# Shaping a nanobody against cytochrome b-c1 complex subunit 7

A helical tyrosine, with its broad ring and polar tip, stood out among the aliphatic and charged side chains on one face of cytochrome b-c1 complex subunit 7. This protein, from Dikarya, was the target for a nanobody.

Target sequence: MSAPHFASFIIKRPWLYRVFEPISKWYTNAAGYRKLGLKADDLIPEESDIVLQALKRLPPKEAYDRIFRIRRAVQCSVSHQLLPREEQTKPEEDVEYLGPIIREIEAEAKERADLESLSIKKRH

Starting nanobody: EVQLVESGGGLVQAGESLRLSCAASGSLSSMDIVGWYRQPPGKQREGVAAIAFTGITAYAESVKGRFAISKANAKNTVYLQMNSLRPEDTAVYYCKVFRGYGDYWGQGTQVTVSS

Modelled complex:
Amino acid sequence: MSAPHFASFIIKRPWLYRVFEPISKWYTNAAGYRKLGLKADDLIPEESDIVLQALKRLPPKEAYDRIFRIRRAVQCSVSHQLLPREEQTKPEEDVEYLGPIIREIEAEAKERADLESLSIKKRH
Amino acid sequence: EVQLVESGGGLVQAGESLRLSCAASGSLSSMDIVGWYRQPPGKQREGVAAIAFTGITAYAESVKGRFAISKANAKNTVYLQMNSLRPEDTAVYYCKVFRGYGDYWGQGTQVTVSS
Repeated sequence: MSAPHFASFIIKRPWLYRVFEPISKWYTNAAGYRKLGLKADDLIPEESDIVLQALKRLPPKEAYDRIFRIRRAVQCSVSHQLLPREEQTKPEEDVEYLGPIIREIEAEAKERADLESLSIKKRH
Repeated sequence: EVQLVESGGGLVQAGESLRLSCAASGSLSSMDIVGWYRQPPGKQREGVAAIAFTGITAYAESVKGRFAISKANAKNTVYLQMNSLRPEDTAVYYCKVFRGYGDYWGQGTQVTVSS
């Protein structure tokens, strides 16, 4: 019995990855913050220098839209209401807009640390 | 799971100030939205103020300029500073945390403002 390329087939077919993800996580996570018009990346903690740097790199429109979504979510909380269903965040709108920038900054920090390590070694 | 404890309520005269505290068991993450709600005698619960993890705030129109919400992340505590209190501010005040997929409520603290 042989199934060559089965793993390759799954990797090249992203919609199959939905089938293998934990169903309970998908249902519970997808419902909450989206009902307030938020994206998953809106919830990234602003507690590290890397995240703060990443926020400064956002295109001006993305930075404005992020603040708007958060203000709207806070207003919904004050009003004790959810957004109307048509205004709630749709799955296709929930894009990773901040995570990639964070990873770029982390990669830059690692590259700088590696170069500084080489500089130190030369002095010995 | 988060358990919330409100404190700082009491009886005060009109025009005075109170500061409510909402202490959370466990860590308040920067992704939480924390709000204050109140239930006046014989009325439905209404929103008062909320603060997001970014520090962005919102207020009910009836309290704008008089109340201020703030948070101390290191203490897992959210505050409501209530200035220029009026008799109509009399209510049970509740703290609520929204954590992306669920709400957590405190037990409430009584605020009574006499004229």

All structures and changes in binding described here were computed predictions, not experimental observations. Residues are numbered sequentially along each chain, without an antibody numbering scheme. Every mutation was made in the binder, and each variant was compared with the current lead, the best design up to that point.

## The binder's CDR loops

The starting nanobody had no reliably predicted position on the target. The first variant, T54S+Y59P+F98L, made the modelled interface deteriorate. It removed aromatic rings from CDR2 and CDR3 and introduced a proline, which restricts the backbone. It too lacked a dependable placement, so no contacts could explain the result.

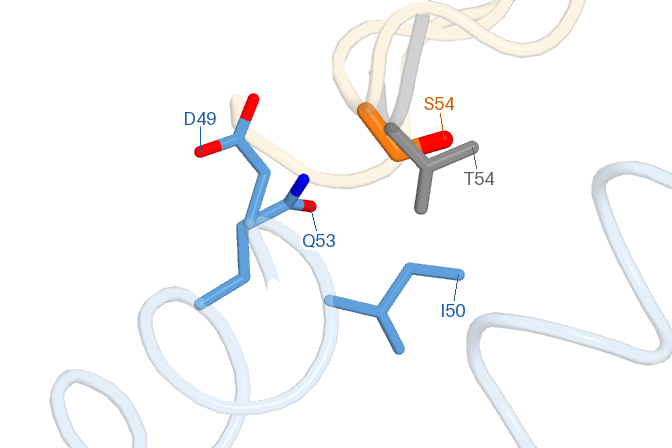
T54S near target D49, I50 and Q53, with the old binder overlaid on the new pose, the old side chain gray, the new one orange and target residues blue. Throughout, dashed lines are the polar contacts of just the one model drawn; some don't hold up in repeat predictions, and the text doesn't count them.

Y101F left the modelled interface essentially unchanged. Removing the hydroxyl from this CDR3 ring did not settle the binder's position, and the starting sequence remained the current lead.

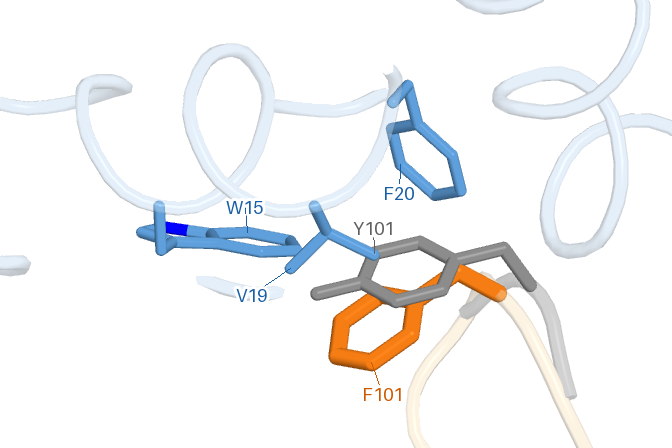
Y101F in an overlay of the two binders, beside target W15, V19 and F20.

With S30D+T54R+G100F, the modelled interface deteriorated. Charges entered CDR1 and CDR2, and a bulky ring replaced a flexible CDR3 glycine, but the placement stayed too uncertain to interpret.

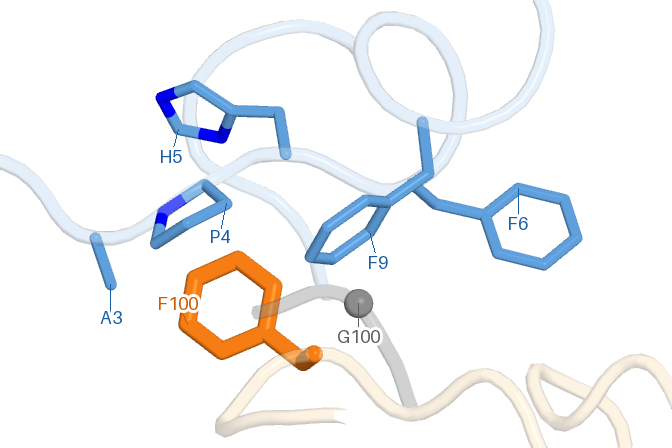
G100F in overlay, with target H5, F6 and F9 among its neighbours.

A58Y+F98R+G100N also brought a deterioration in the modelled interface. A larger CDR2 side chain and a more polar CDR3 yielded no well-defined complex.

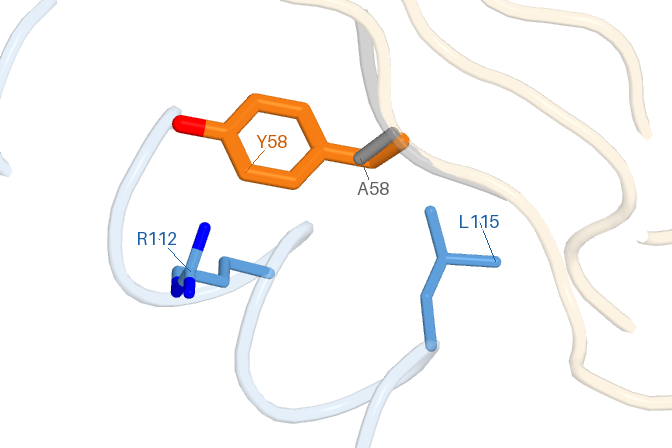
A58Y in overlay, near target R112 and L115.

The modelled interface deteriorated under I33V as well. This mutation shortened a CDR1 side chain by one carbon, and there were no trustworthy contacts to show why that mattered.

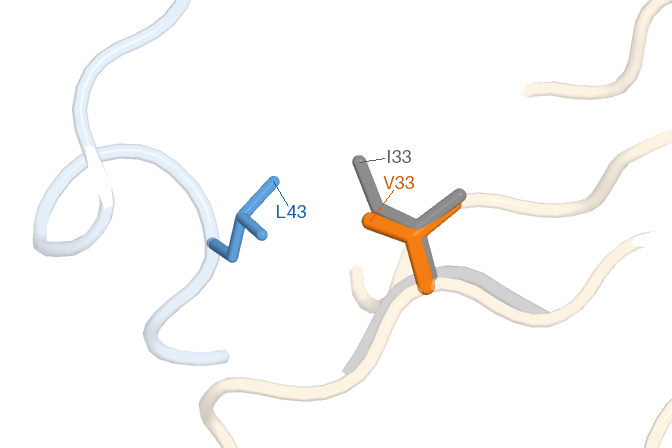
I33V in overlay, beside target L43.

T54F+A58Y+F98G likewise caused the modelled interface to deteriorate. Adding rings to CDR2 while deleting one from CDR3 left the docking unresolved, and the starting sequence was retained.

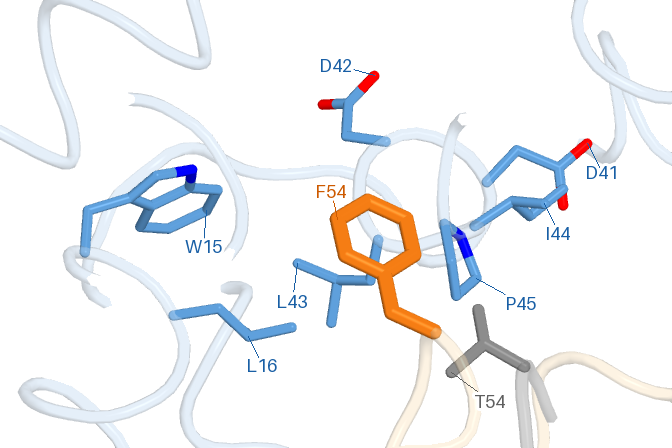
T54F in overlay, near target W15, L16 and the stretch from D41 to P45.

## The target helix around V74 and the neighbouring L43 segment

With A50V+T54I+Y101F, the modelled interface improved greatly, and a defined pose emerged. In CDR2, binder V50 rested against target V74, S77 and V78, while binder I54 grazed target E46 and I67. Binder F101 made no consistent contact.

Valine offers more nonpolar surface than alanine, which plausibly suited the valines of the target helix. Since Y101F alone had changed little, the CDR2 pair was the likelier source of the gain, although their contributions could not be separated. This variant became the current lead.

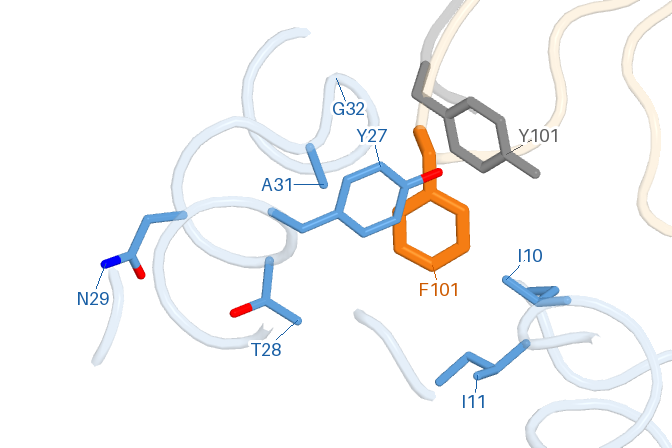
Y101F with nearby target residues, including Y27, A31 and G32.

D32A improved the modelled interface further. The CDR1 aspartate had lacked a stable partner, whereas the alanine lightly touched target L43. The binder shifted, bringing its I33 against target A73 and S77 and its F53 against target L43. In exchange, binder S30 lost hydrogen bonds to target E47 and the E46 backbone, and binder M31 left target L43.

This single mutation isolated the effect of position 32. A reasonable inference was that removing an unpaired charge near a leucine let nonpolar surfaces meet more comfortably. D32A was carried forward.

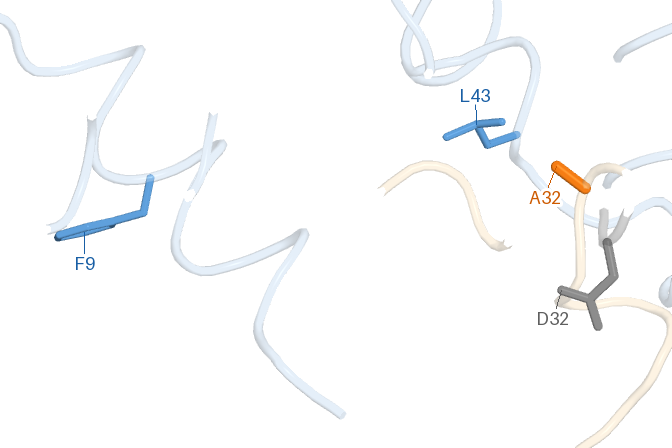
D32A beside target F9 and L43.

S29K+A32S+I54K made the modelled interface deteriorate. Binder K29 still lay against target E47 but lacked the serine's hydrogen bond, and binder S32, like the alanine, only brushed target L43. Binder I54 had packed against target E46 and I70; the lysine exchanged I70 for I67 and formed a salt bridge with E46. Binder F53 also reached target E46, while binder I33 lost target S77. The new charge pair apparently failed to repay the combined losses.

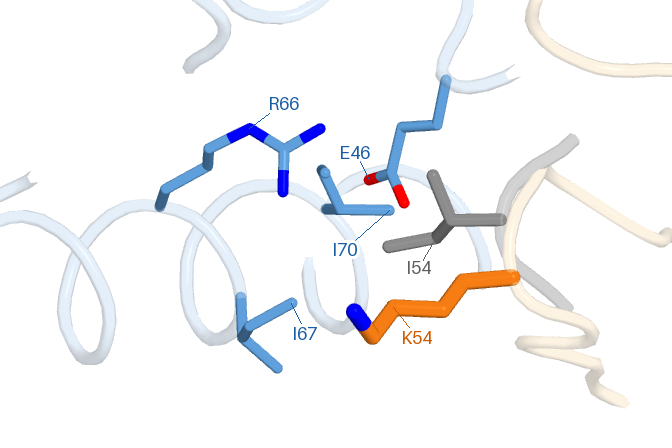
I54K among target E46, R66, I67 and I70.

After I56A, the modelled interface deteriorated. The CDR2 isoleucine had spanned target I67, I70, R71 and V74, across successive helical turns, whereas alanine scarcely reached V74. With no other mutation present, lost hydrophobic packing was the probable cause, and the current lead kept I56.

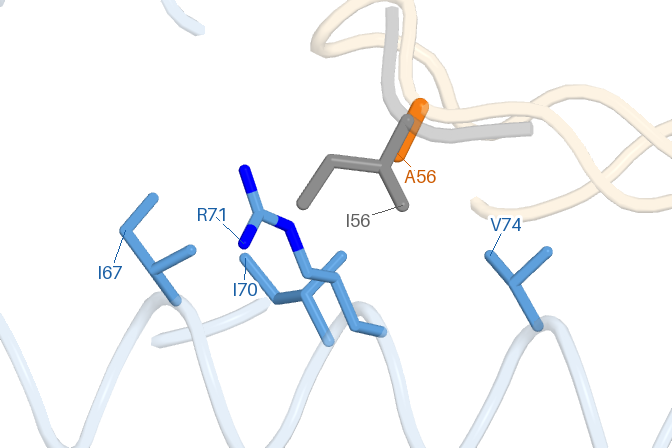
I56A facing target I67, I70, R71 and V74.

## CDR3 at target Y33 and the adjoining loops

S30I+A52M+F101I produced a large deterioration in the modelled interface, and the binder adopted a different pose. Binder A52 had just touched target I70 and V74, but the methionine lay against target F20 and L43. Binder F101, which in the current lead rested on target Y27, A31 and Y33, gave way to an isoleucine contacting target I50 and E106. Binder position 30 had no lasting contact in either form. Crowding at position 52 or loss of the ring could have displaced the binder.

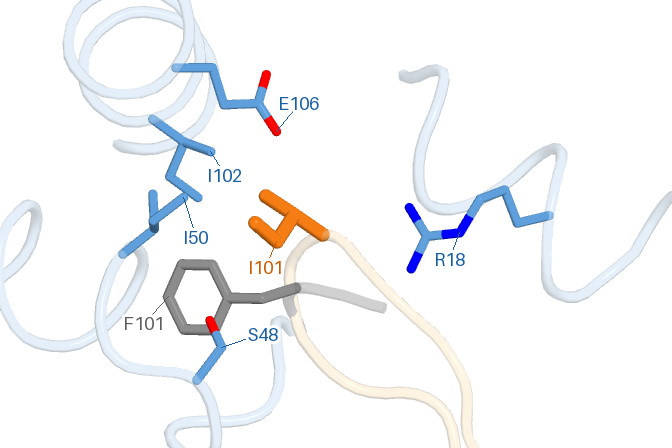
F101I in overlay, near target I50, I102 and E106.

The modelled interface deteriorated sharply with A52G+F53I+F101Y, and no reliable pose remained. Binder F53 had covered target L43, I44 and P45. Replacing that ring while loosening the adjacent backbone with glycine may have disorganized CDR2, though no new contacts were available to test the idea.

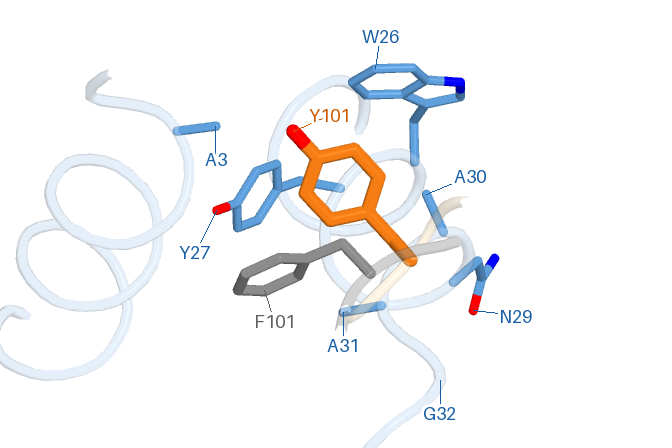
F101Y laid onto the earlier pose, near target Y27, A30, A31 and G32.

S27R+A32I+F101Y improved the modelled interface. Binder S27 had had no regular partner, but the longer arginine formed a salt bridge with target E47. Binder I32 packed against target L43, which alanine had only skimmed. Binder Y101 kept the contact with target Y33, though not those with Y27 and A31. Elsewhere, binder F53 released target L43 and I44, and binder I56 released target I67.

The added charge pair and fuller leucine contact offered plausible explanations, but neither was isolated. All three mutations entered the current lead. The acceptance of F101Y here also suggested that the preceding variant had suffered mainly from its CDR2 changes.

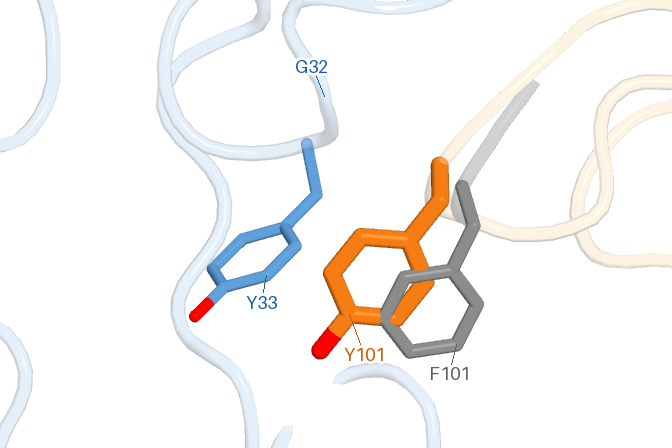
F101Y in overlay, beside target G32 and Y33.

## The surfaces around target E46 and L36

Under V50A+I54E+F98L, the modelled interface deteriorated severely. Binder A50 made only glancing contact with target V74, S77 and V78, where valine had packed. Binder E54 gave up the isoleucine's packing on target E46 and I70; it formed a salt bridge with target R66 but sat near the like charge of E46. Binder F98 had covered target G32, Y33 and L36, while leucine hardly reached L36.

Binder I33 also lost target S77, binder I56 lost target V74, and binder G100 lost its backbone hydrogen bond to target Y33. New contacts from binder F53 to target E46 and binder A58 to target Q75 evidently did not compensate. The damage could not be assigned to any one mutation.

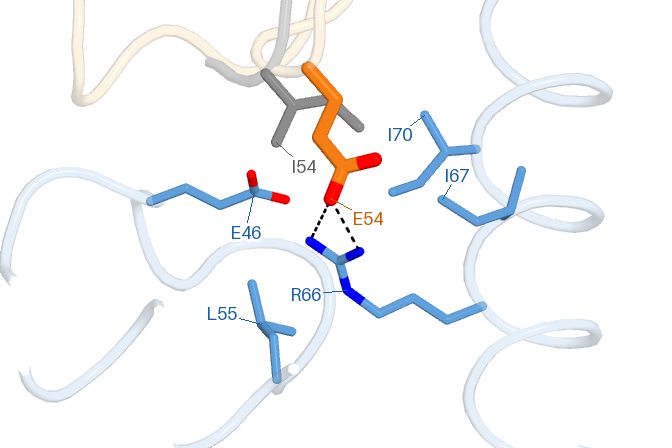
I54E surrounded by target E46, L55, R66, I67 and I70.

T57D+Y101V+D103W led the modelled interface to deteriorate. Binder position 57 remained at the fringe of target V74. Binder W103 gained packing on target L36 where aspartate had had no steady partner, but binder V101 lost the tyrosine's contact with target Y33. The missing ring, or the new charge near target V74, may have outweighed the gain.

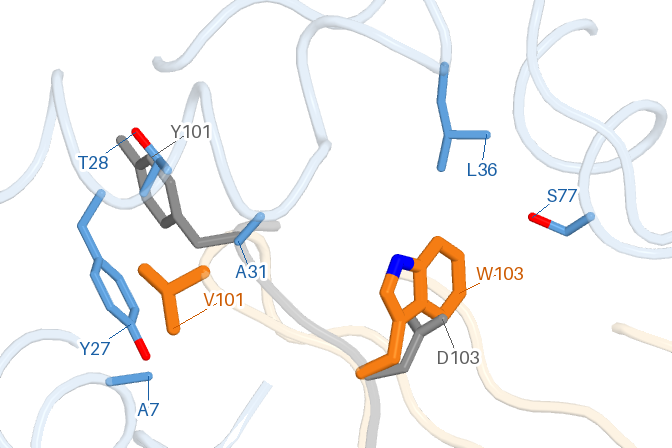
Y101V+D103W in overlay, near target Y27, A31, L36 and S77.

D103N made no appreciable difference to the modelled interface. Neither side chain engaged the target steadily, consistent with this CDR3 charge mattering little, and the mutation was not kept.

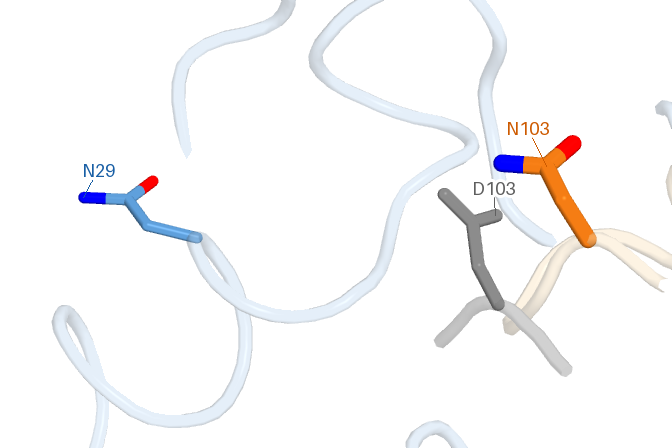
D103N near target N29.

## The interface as a whole

The best design carried S27R+D32I+A50V+T54I relative to the start, with position 101 restored to tyrosine. Its modelled interface was greatly improved and confidently predicted.

Final nanobody: EVQLVESGGGLVQAGESLRLSCAASGRLSSMIIVGWYRQPPGKQREGVAVIAFIGITAYAESVKGRFAISKANAKNTVYLQMNSLRPEDTAVYYCKVFRGYGDYWGQGTQVTVSS

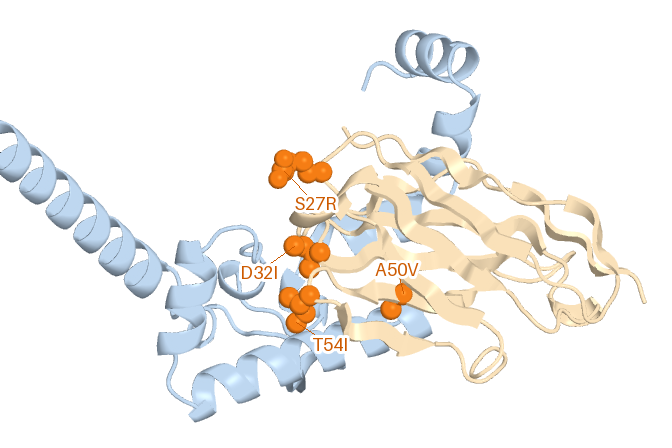
The final complex, with the target pale blue, the binder pale orange and side chains that differ from the start as orange spheres.

The predictions favored branched nonpolar side chains along the target helix from I70 to V78, supplied by binder I33, V50, I54 and I56, with A58 alongside. They also favored a nonpolar residue at binder position 32 against target L43. Nearby, the binder's F53 ring covered target P45 and I70, while binder R27 and S29 offered target E47 a positive charge and a hydrogen bond.

Around target Y33, the preferred design presented aromatic rings at binder positions 98 and 101 and a backbone hydrogen bond from G100. The binder's framework Y37 and W105 met target H80, with Y37 also hydrogen bonding to the backbone of target S77.

The predictions most directly disfavored aspartate at binder position 32 and shortening binder I33 or I56. Less certainly, because the evidence came from combined mutations, they argued against alanine at binder position 50, charge at 54, replacing A52, and removing the rings at 53, 98 or 101.